Changing a minibinder against a Mytilus farnesoic acid O-methyl transferase domain-containing protein

Target sequence, possibly one domain of the full protein: MTSLSCICIMLFKILLRINGLPLEFTITHPEDKLISTEGVSLSHVNFLQFDAKGYKDVTMSFHDAQFHIIIGGWGNTKSTLYIGELVYPPDDEYNGSLLSSSEYKQFWMSWNSFQVYVGLGNVRGNGVILYGEPQCPIKVIDATFGSNFGETLDYRVNQAG

Starting binder, 63 residues: MEPKYLMKLYEDDDGNEYMILLNIDDDKLYVVDEETDEVVNVVDADRDYFYNLTDEDLKELVK

Predicted structure:
């Protein structure tokens, strides 16, 4: 009686765990967090929504060396995108104070083989602030969250799809 | 048009923030003050030197 129904429900829940978020964590430089260590895989997704709270210097590296972003760098005045290695000058930049030490700010990012977007808020495609076009097809498998200059940041990673 | 540089960010003991930039085409490493955009030091360096910089090396570079 219903053991097959229980198995189907468990298998359905296991399949839904492929998106196994949300996560919350705090980083103090020079600590960083490779997101796969929390059981999140980026190998088959192309979208990420996260929130950050802190004074400055959200950093994210997308592996292996696919692209990097800094949000709220330069004293929380400028955000930058780097396609490939972390190479100055950035491929794109946005002037503005995007972080707050008193409240979470929302960001999203999306990518495909030849495009990278970073935007404000929690709706994919809205409020794009950074854009890049890789010369070679990119393939994201993982991401490292961090900071710079001894900064402490609180992160909430909400969606990956 | 413009040269490209491998980049590291560094904060000294006084809280001054720097970009450490390696031009791999001429093997020159530039130390740039983030606030003023001024080059404060230039040394010969290659990728191996750049990737193996220690905190002590960085302290010497920004003096």
């Amino acid at each position: 009686m219903t053991s097959l129904s229980c198995i189907c429900i468990m298998l359905f829940k296991i399949l839904l765990r492929i998106n196994g978020l949300p996560l919350e964590f705090t980083i103090t430089h020079p600590e960083d967090k490779l997101i796969s260590t929390e059981g999140v895989s980026l190998s088959h997704v192309n979208f990420l929504q996260f929130d950050a709270k802190g004074y400055k210097d959200v950093t994210m590296s997308f592996h292996d060396a696919q692209f990097h972003i800094i949000i709220g760098g330069w004293g929380n005045t400028k955000s930058t995108l780097y396609i490939g290695e972390l190479v100055y000058p950035p491929d794109d930049e946005y002037n503005g104070s995007l972080l707050s030490s008193s409240e979470y700010k929302q960001f999203w990012m999306s990518w495909n083989s030849f495009q990278v977007y970073v935007g404000l808020g929690n709706v994919r495609g809205n409020g794009v602030i950074l854009y890049g076009e890789p010369q070679c097809p990119i393939k994201v498998i993982d991401a490292t969250f961090g900071s710079n200059f001894g900064e402490t940041l609180d992160y909430r990673v909400n969606q990956a799809g | 048009m413009e040269p490209k540089y491998l980049m590291k960010l560094y904060e000294d003991d006084d809280g001054n923030e720097y970009m450490i930039l390696l031009n791999i085409d001429d093997d020159k490493l530039y130390v740039v003050d983030e606030e003023t955009d001024e080059v404060v030091n230039v040394v010969d360096a290659d990728r191996d030197y750049f990737y193996n910089l220690t905190d002590e090396d960085l302290k010497e570079l920004v003096k």

The site on this mussel protein comprised Ile70, Lys78 and Tyr82 in strands, and Lys56, Trp74, Glu85 through Pro89, Asn148, Phe149 and Glu151 in loops. All structures and effects here came from a prediction model, and real binding may differ. Every change was made in the binder, and each variant was compared with the parent sequence, meaning the best design up to that point.

The first change was D37Y, at a loop aspartate with no lasting target contact. The mutation was predicted to boost affinity. Tyr37 hydrogen-bonded to the target's Trp74 and Lys78, probably because its longer side chain could reach them. D37Y joined the parent sequence.

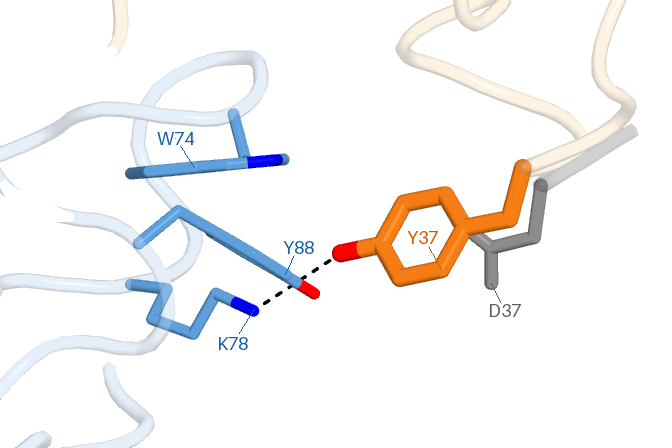
D37Y near target Trp74, Lys78 and Tyr88, with the old side chain gray, the new one orange and target residues blue. Here and below, any dashes link polar atoms that lie close in one sampled model; the description keeps to bonds found in a majority of the models.

L6R replaced a first-strand leucine that rested against target Glu85. In this variant, the modelled bond with the target was far weaker than in the parent. Arginine beside glutamate might look attractive, but the model could not place the binder reliably, leaving no contacts to explain the result.

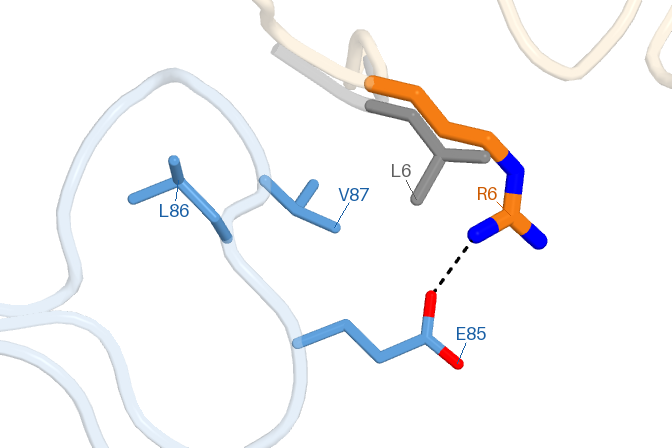
L6R beside target Glu85, Leu86 and Val87.

Y5F, L6G, M7R and Y37D came together. Binder Tyr5 and Met7 had made backbone hydrogen bonds with target Tyr88 and Leu86, respectively. Both touched Tyr88, and Met7 also lay against Tyr82 and Leu86. Leu6 touched Glu85, and Tyr37 bonded to Trp74 and Lys78. With these changes, the binder was expected to bind far worse. No dependable complex emerged. A flexible glycine in the strand or a charge among hydrophobic residues could have hurt, but neither was isolated.

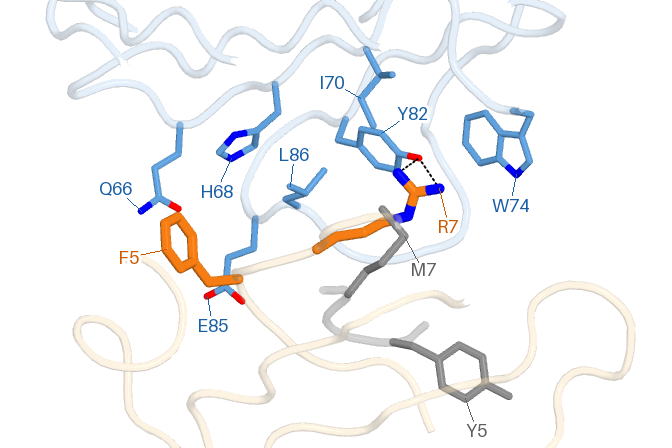
M7R and Y5F with target residues including Tyr82, Glu85 and Leu86.

E17V altered a second-strand glutamate that formed a salt bridge with target Lys56 and leaned on Phe149. The mutation severely compromised predicted affinity. Val17 still touched Phe149, but the salt bridge was gone, which was the likely cause. Target Trp74 also traded its hydrogen bond with binder Tyr37 for one with Glu34.

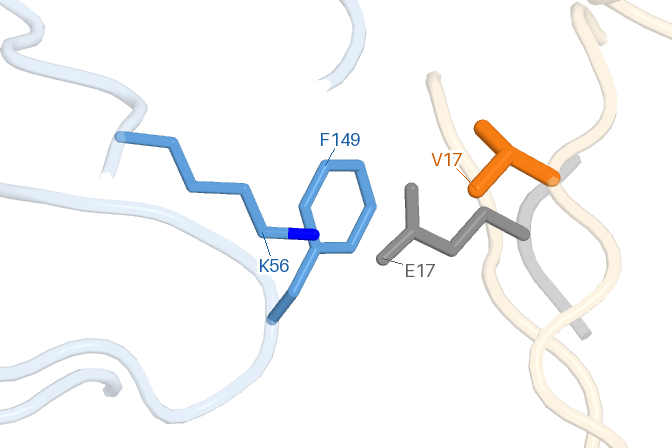
E17V beside target Lys56 and Phe149.

R47S replaced a helix arginine that was salt-bridged to target Glu85. The computed bond with the target was weaker than in the parent. Ser47 held no stable contact, presumably being too short, and lacking the charge, to pair with the glutamate.

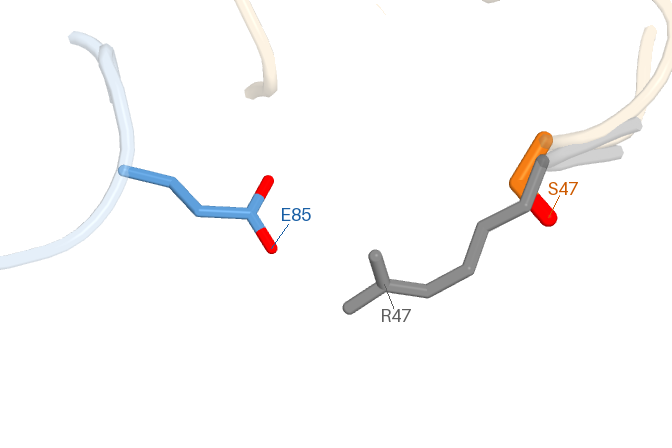
R47S and target Glu85.

E34D shortened a loop glutamate lying against target Trp74 and Phe149. The binder was predicted to bind worse. Asp34 hydrogen-bonded to Trp74 but no longer packed against either ring, suggesting that the packing was worth more than the new bond.

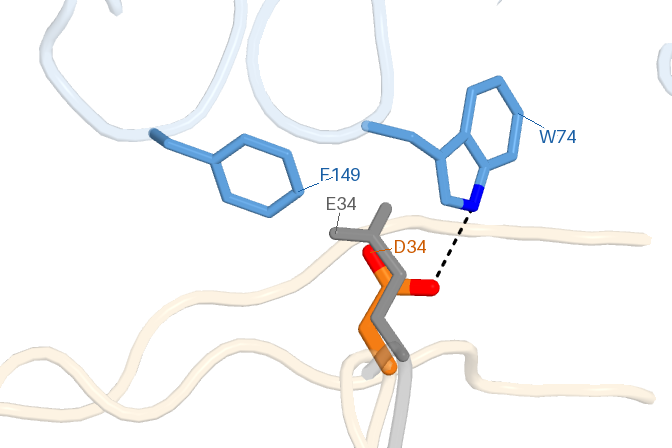
E34D near target Trp74 and Phe149.

Y5L, L6I, L9V and L21T were combined next. Binder Tyr5 and Leu21 had touched target Tyr88, with Tyr5 also bonding to it through the backbone, while Leu6 met Glu85 and Leu9 met Phe149. The set sharply compromised expected affinity. The binder's position became uncertain. Several side chains had shrunk or changed shape, which may have loosened the fit, but no single change could be blamed.

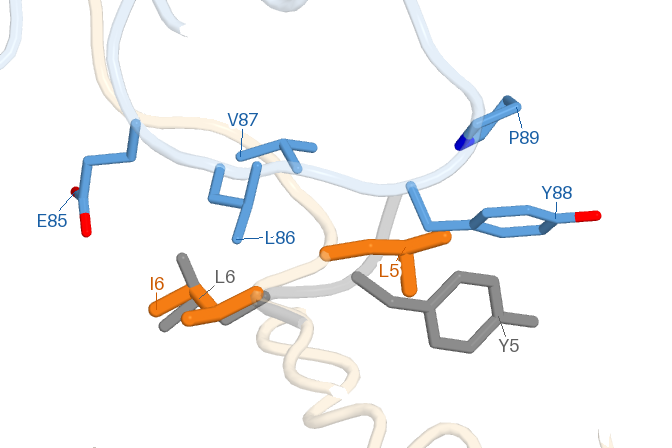
Y5L and L6I laid onto the parent's pose, beside target Glu85 through Pro89.

L21G removed the second-strand side chain that sat against target Tyr88. In this variant, the predicted bond was much weaker than in the parent. The model settled on no trustworthy arrangement. Glycine may have left a cavity beside Tyr88 or destabilized the binder's sheet.

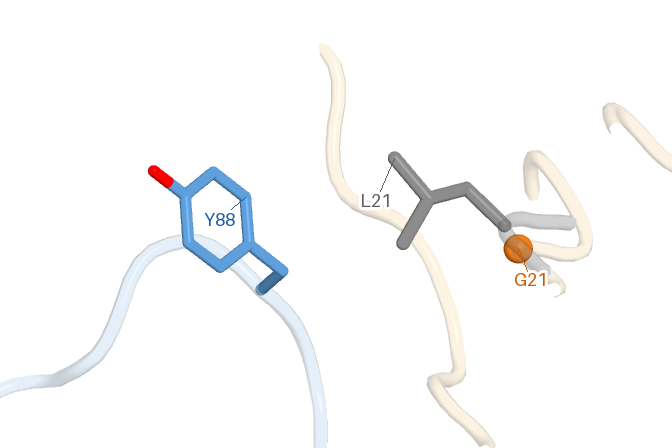
L21G and target Tyr88.

Another variant carried K4R, Y5F, E17Q and E34R. In the parent, Lys4 touched target Val87, Tyr5 paired with Tyr88, Glu17 met Lys56 and Phe149, and Glu34 lay on Trp74 and Phe149. With all four changes, the binder was expected to bind worse. The packing and backbone pairing survived, Arg4 and Arg34 gained salt bridges to target Asp91 and Asp57, and binder Met7 picked up Val87. Gln17, however, lost the Lys56 bridge. That loss may have outweighed the gains, though the effects could not be separated.

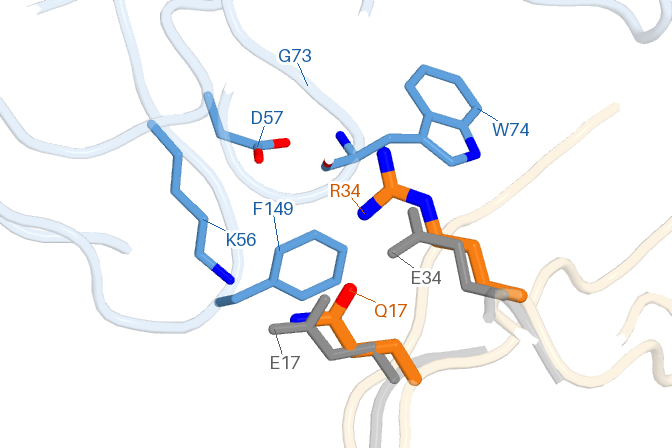
E34R and E17Q with target Lys56, Asp57, Trp74 and Phe149.

E17K reversed the charge of the binder glutamate that met target Lys56 and Phe149. The mutation greatly compromised modelled affinity. Lys17 kept the Phe149 contact but sat close to Lys56, so an attraction had probably become a repulsion.

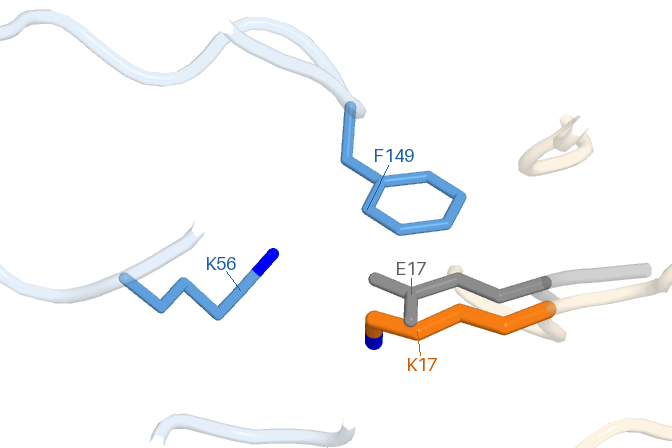
E17K beside target Lys56 and Phe149.

E34I returned to the loop glutamate on target Trp74 and Phe149. Here the computed bond with the target was stronger than in the parent. Ile34 touched the same rings, and a nonpolar side chain likely suited them better than a carboxylate, which is costly to take out of water. E34I was carried forward alongside D37Y.

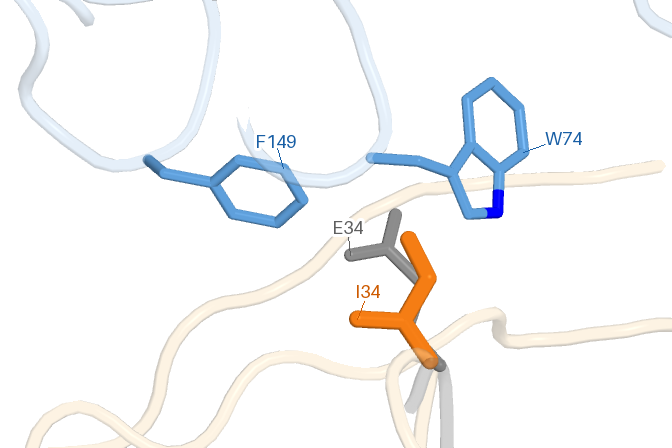
E34I near target Trp74 and Phe149.

M7V changed the first-strand methionine that nestled against target Tyr82, Leu86 and Tyr88 and bonded to the Leu86 backbone. The binder was predicted to bind far worse. No reliable binding mode was found. Valine is hydrophobic too, but it may have been too short and rigid to fill methionine's space.

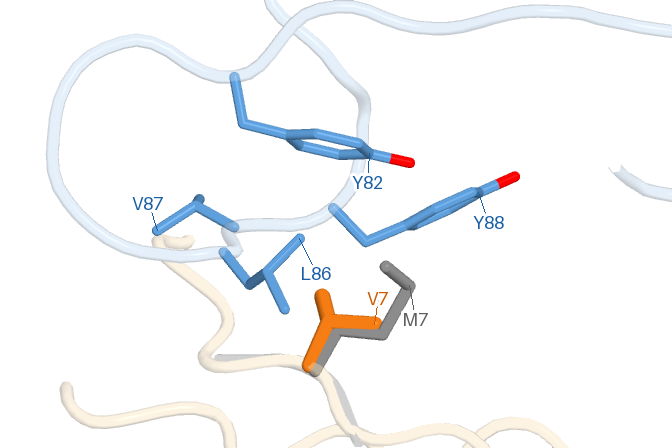
M7V laid onto the parent's pose, with target Tyr82, Leu86, Val87 and Tyr88.

L21I swapped the binder leucine against target Tyr88 for its isomer. The mutation badly compromised predicted affinity. As with glycine, the model could not dock the binder with confidence. Isoleucine matches leucine in size but branches nearer the backbone, so this position appeared to need leucine's particular shape.

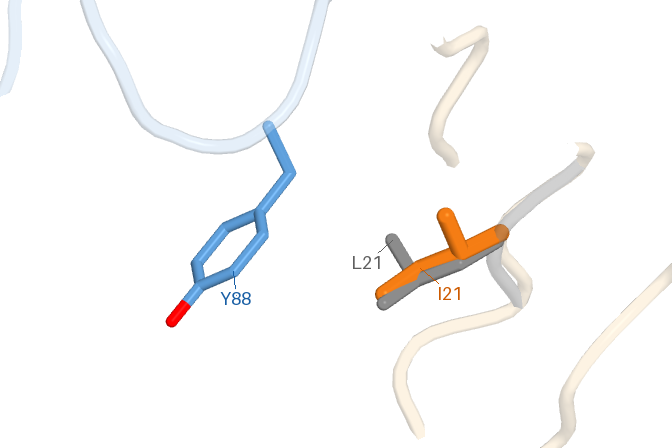
L21I laid onto the parent's pose, beside target Tyr88.

E11D shortened a first-strand glutamate touching target Phe149. The expected bond with the target was about as strong as in the parent. Asp11 still reached Phe149, so the extra length seemed unimportant. Binder Glu17 also came close to the like-charged target Glu151. The change was not kept.

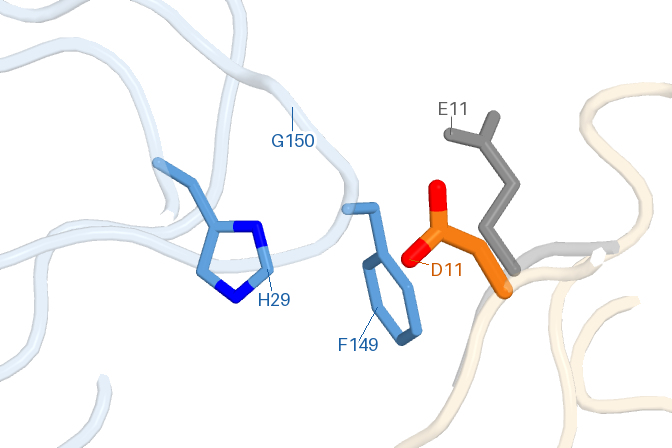
E11D with target His29, Phe149 and Gly150.

I34Y put an aromatic ring in place of the binder isoleucine on target Trp74 and Phe149. The binder was predicted to bind worse. Tyr34 kept both contacts and added a hydrogen bond to the Trp74 backbone, so the contacts alone did not explain the drop. A compact, wholly nonpolar side chain may simply have fitted better.

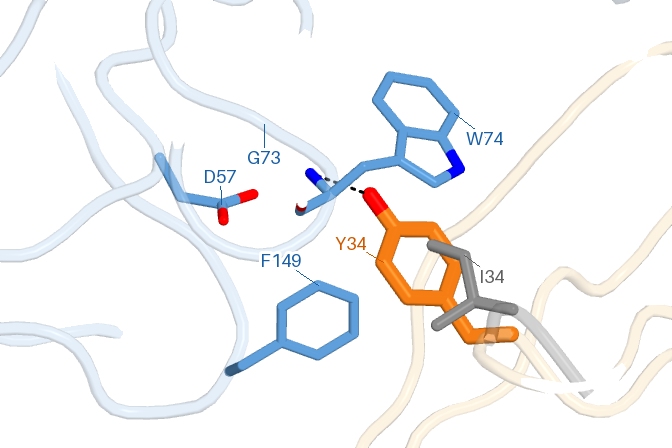
I34Y with target Asp57, Gly73, Trp74 and Phe149.

E17R again replaced the binder glutamate that paired with target Lys56 and touched Phe149. The mutation heavily compromised computed affinity. Arg17 stayed on Phe149 but brought positive charge near Lys56. Every variant that removed this glutamate had fared worse, pointing to the salt bridge as the reason.

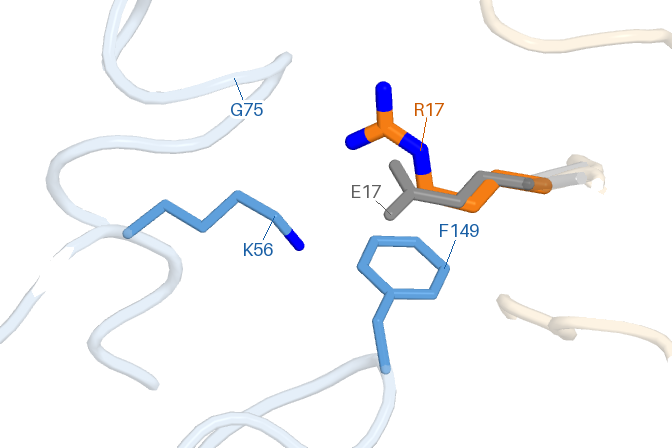
E17R near target Lys56, Gly75 and Phe149.

L9F, E11I, N16D and N23G were made together. Binder Leu9 and Glu11 had both touched target Phe149, while Asn16 and Asn23, in the second strand, had no persistent target contact. In this variant, the predicted bond was stronger than in the parent. Phe9 reached Ile70 and Asn148 as well as Phe149, Ile11 stayed on Phe149, and Asp16 and Gly23 remained out of steady contact. Elsewhere, binder Ile24 met target Val87, Tyr37 settled against Trp74, and Glu17 lay near Glu151. Broader hydrophobic packing was a plausible reason, though no one change could take the credit. All four were kept.

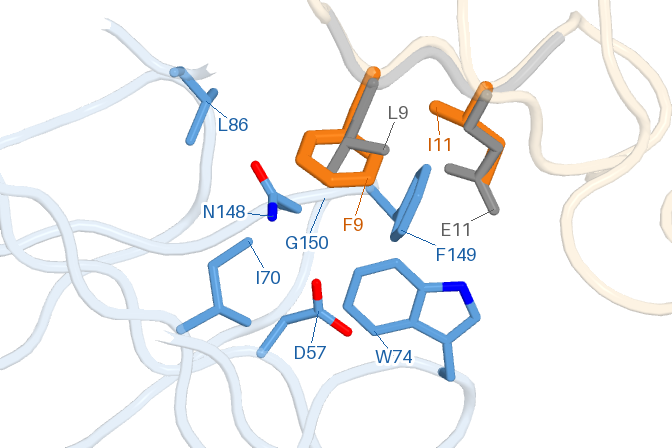
L9F and E11I with target residues including Ile70, Asn148 and Phe149.

That variant was the best overall, carrying L9F, E11I, N16D, N23G, E34I and D37Y. Its interface was modelled with confidence, and it was predicted to bind far better than the starting design.

Final binder: MEPKYLMKFYIDDDGDEYMILLGIDDDKLYVVDIETYEVVNVVDADRDYFYNLTDEDLKELVK

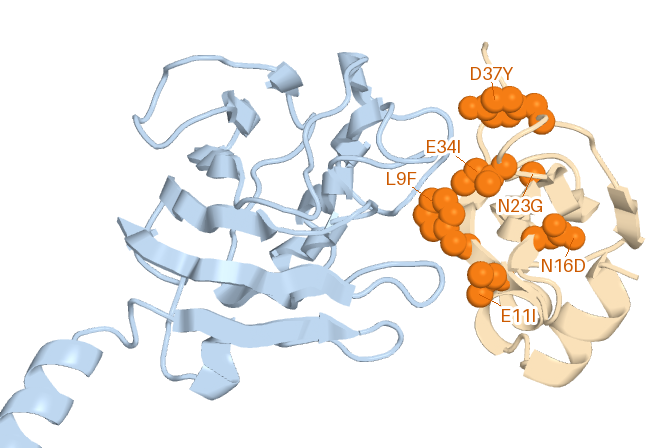
The whole final complex, with the target pale blue, the binder pale orange and side chains that differ from the start as orange spheres.

For this target, the predictions favored a binder strand paired with the backbone of Leu86 and Tyr88 through positions 7 and 5. They favored leucine at binder position 6, a long, flexible methionine at 7 and leucine at 21, with Tyr5 and Met19 also covering target Tyr88. Around target Trp74 and Phe149, they favored compact, nonpolar Ile34 and a tyrosine at 37 able to hydrogen-bond to Trp74 and Lys78, with Phe9 and Ile11 supported only as part of a group. They also favored two charge pairs, binder Glu17 with target Lys56 and binder Arg47 with target Glu85.

The predictions argued against losing either pair, putting positive charge at binder position 6 or 17, and shrinking or reshaping the side chains at 7 and 21, even conservatively. They also gave no reason to trade a good nonpolar fit at position 34 for an extra hydrogen bond.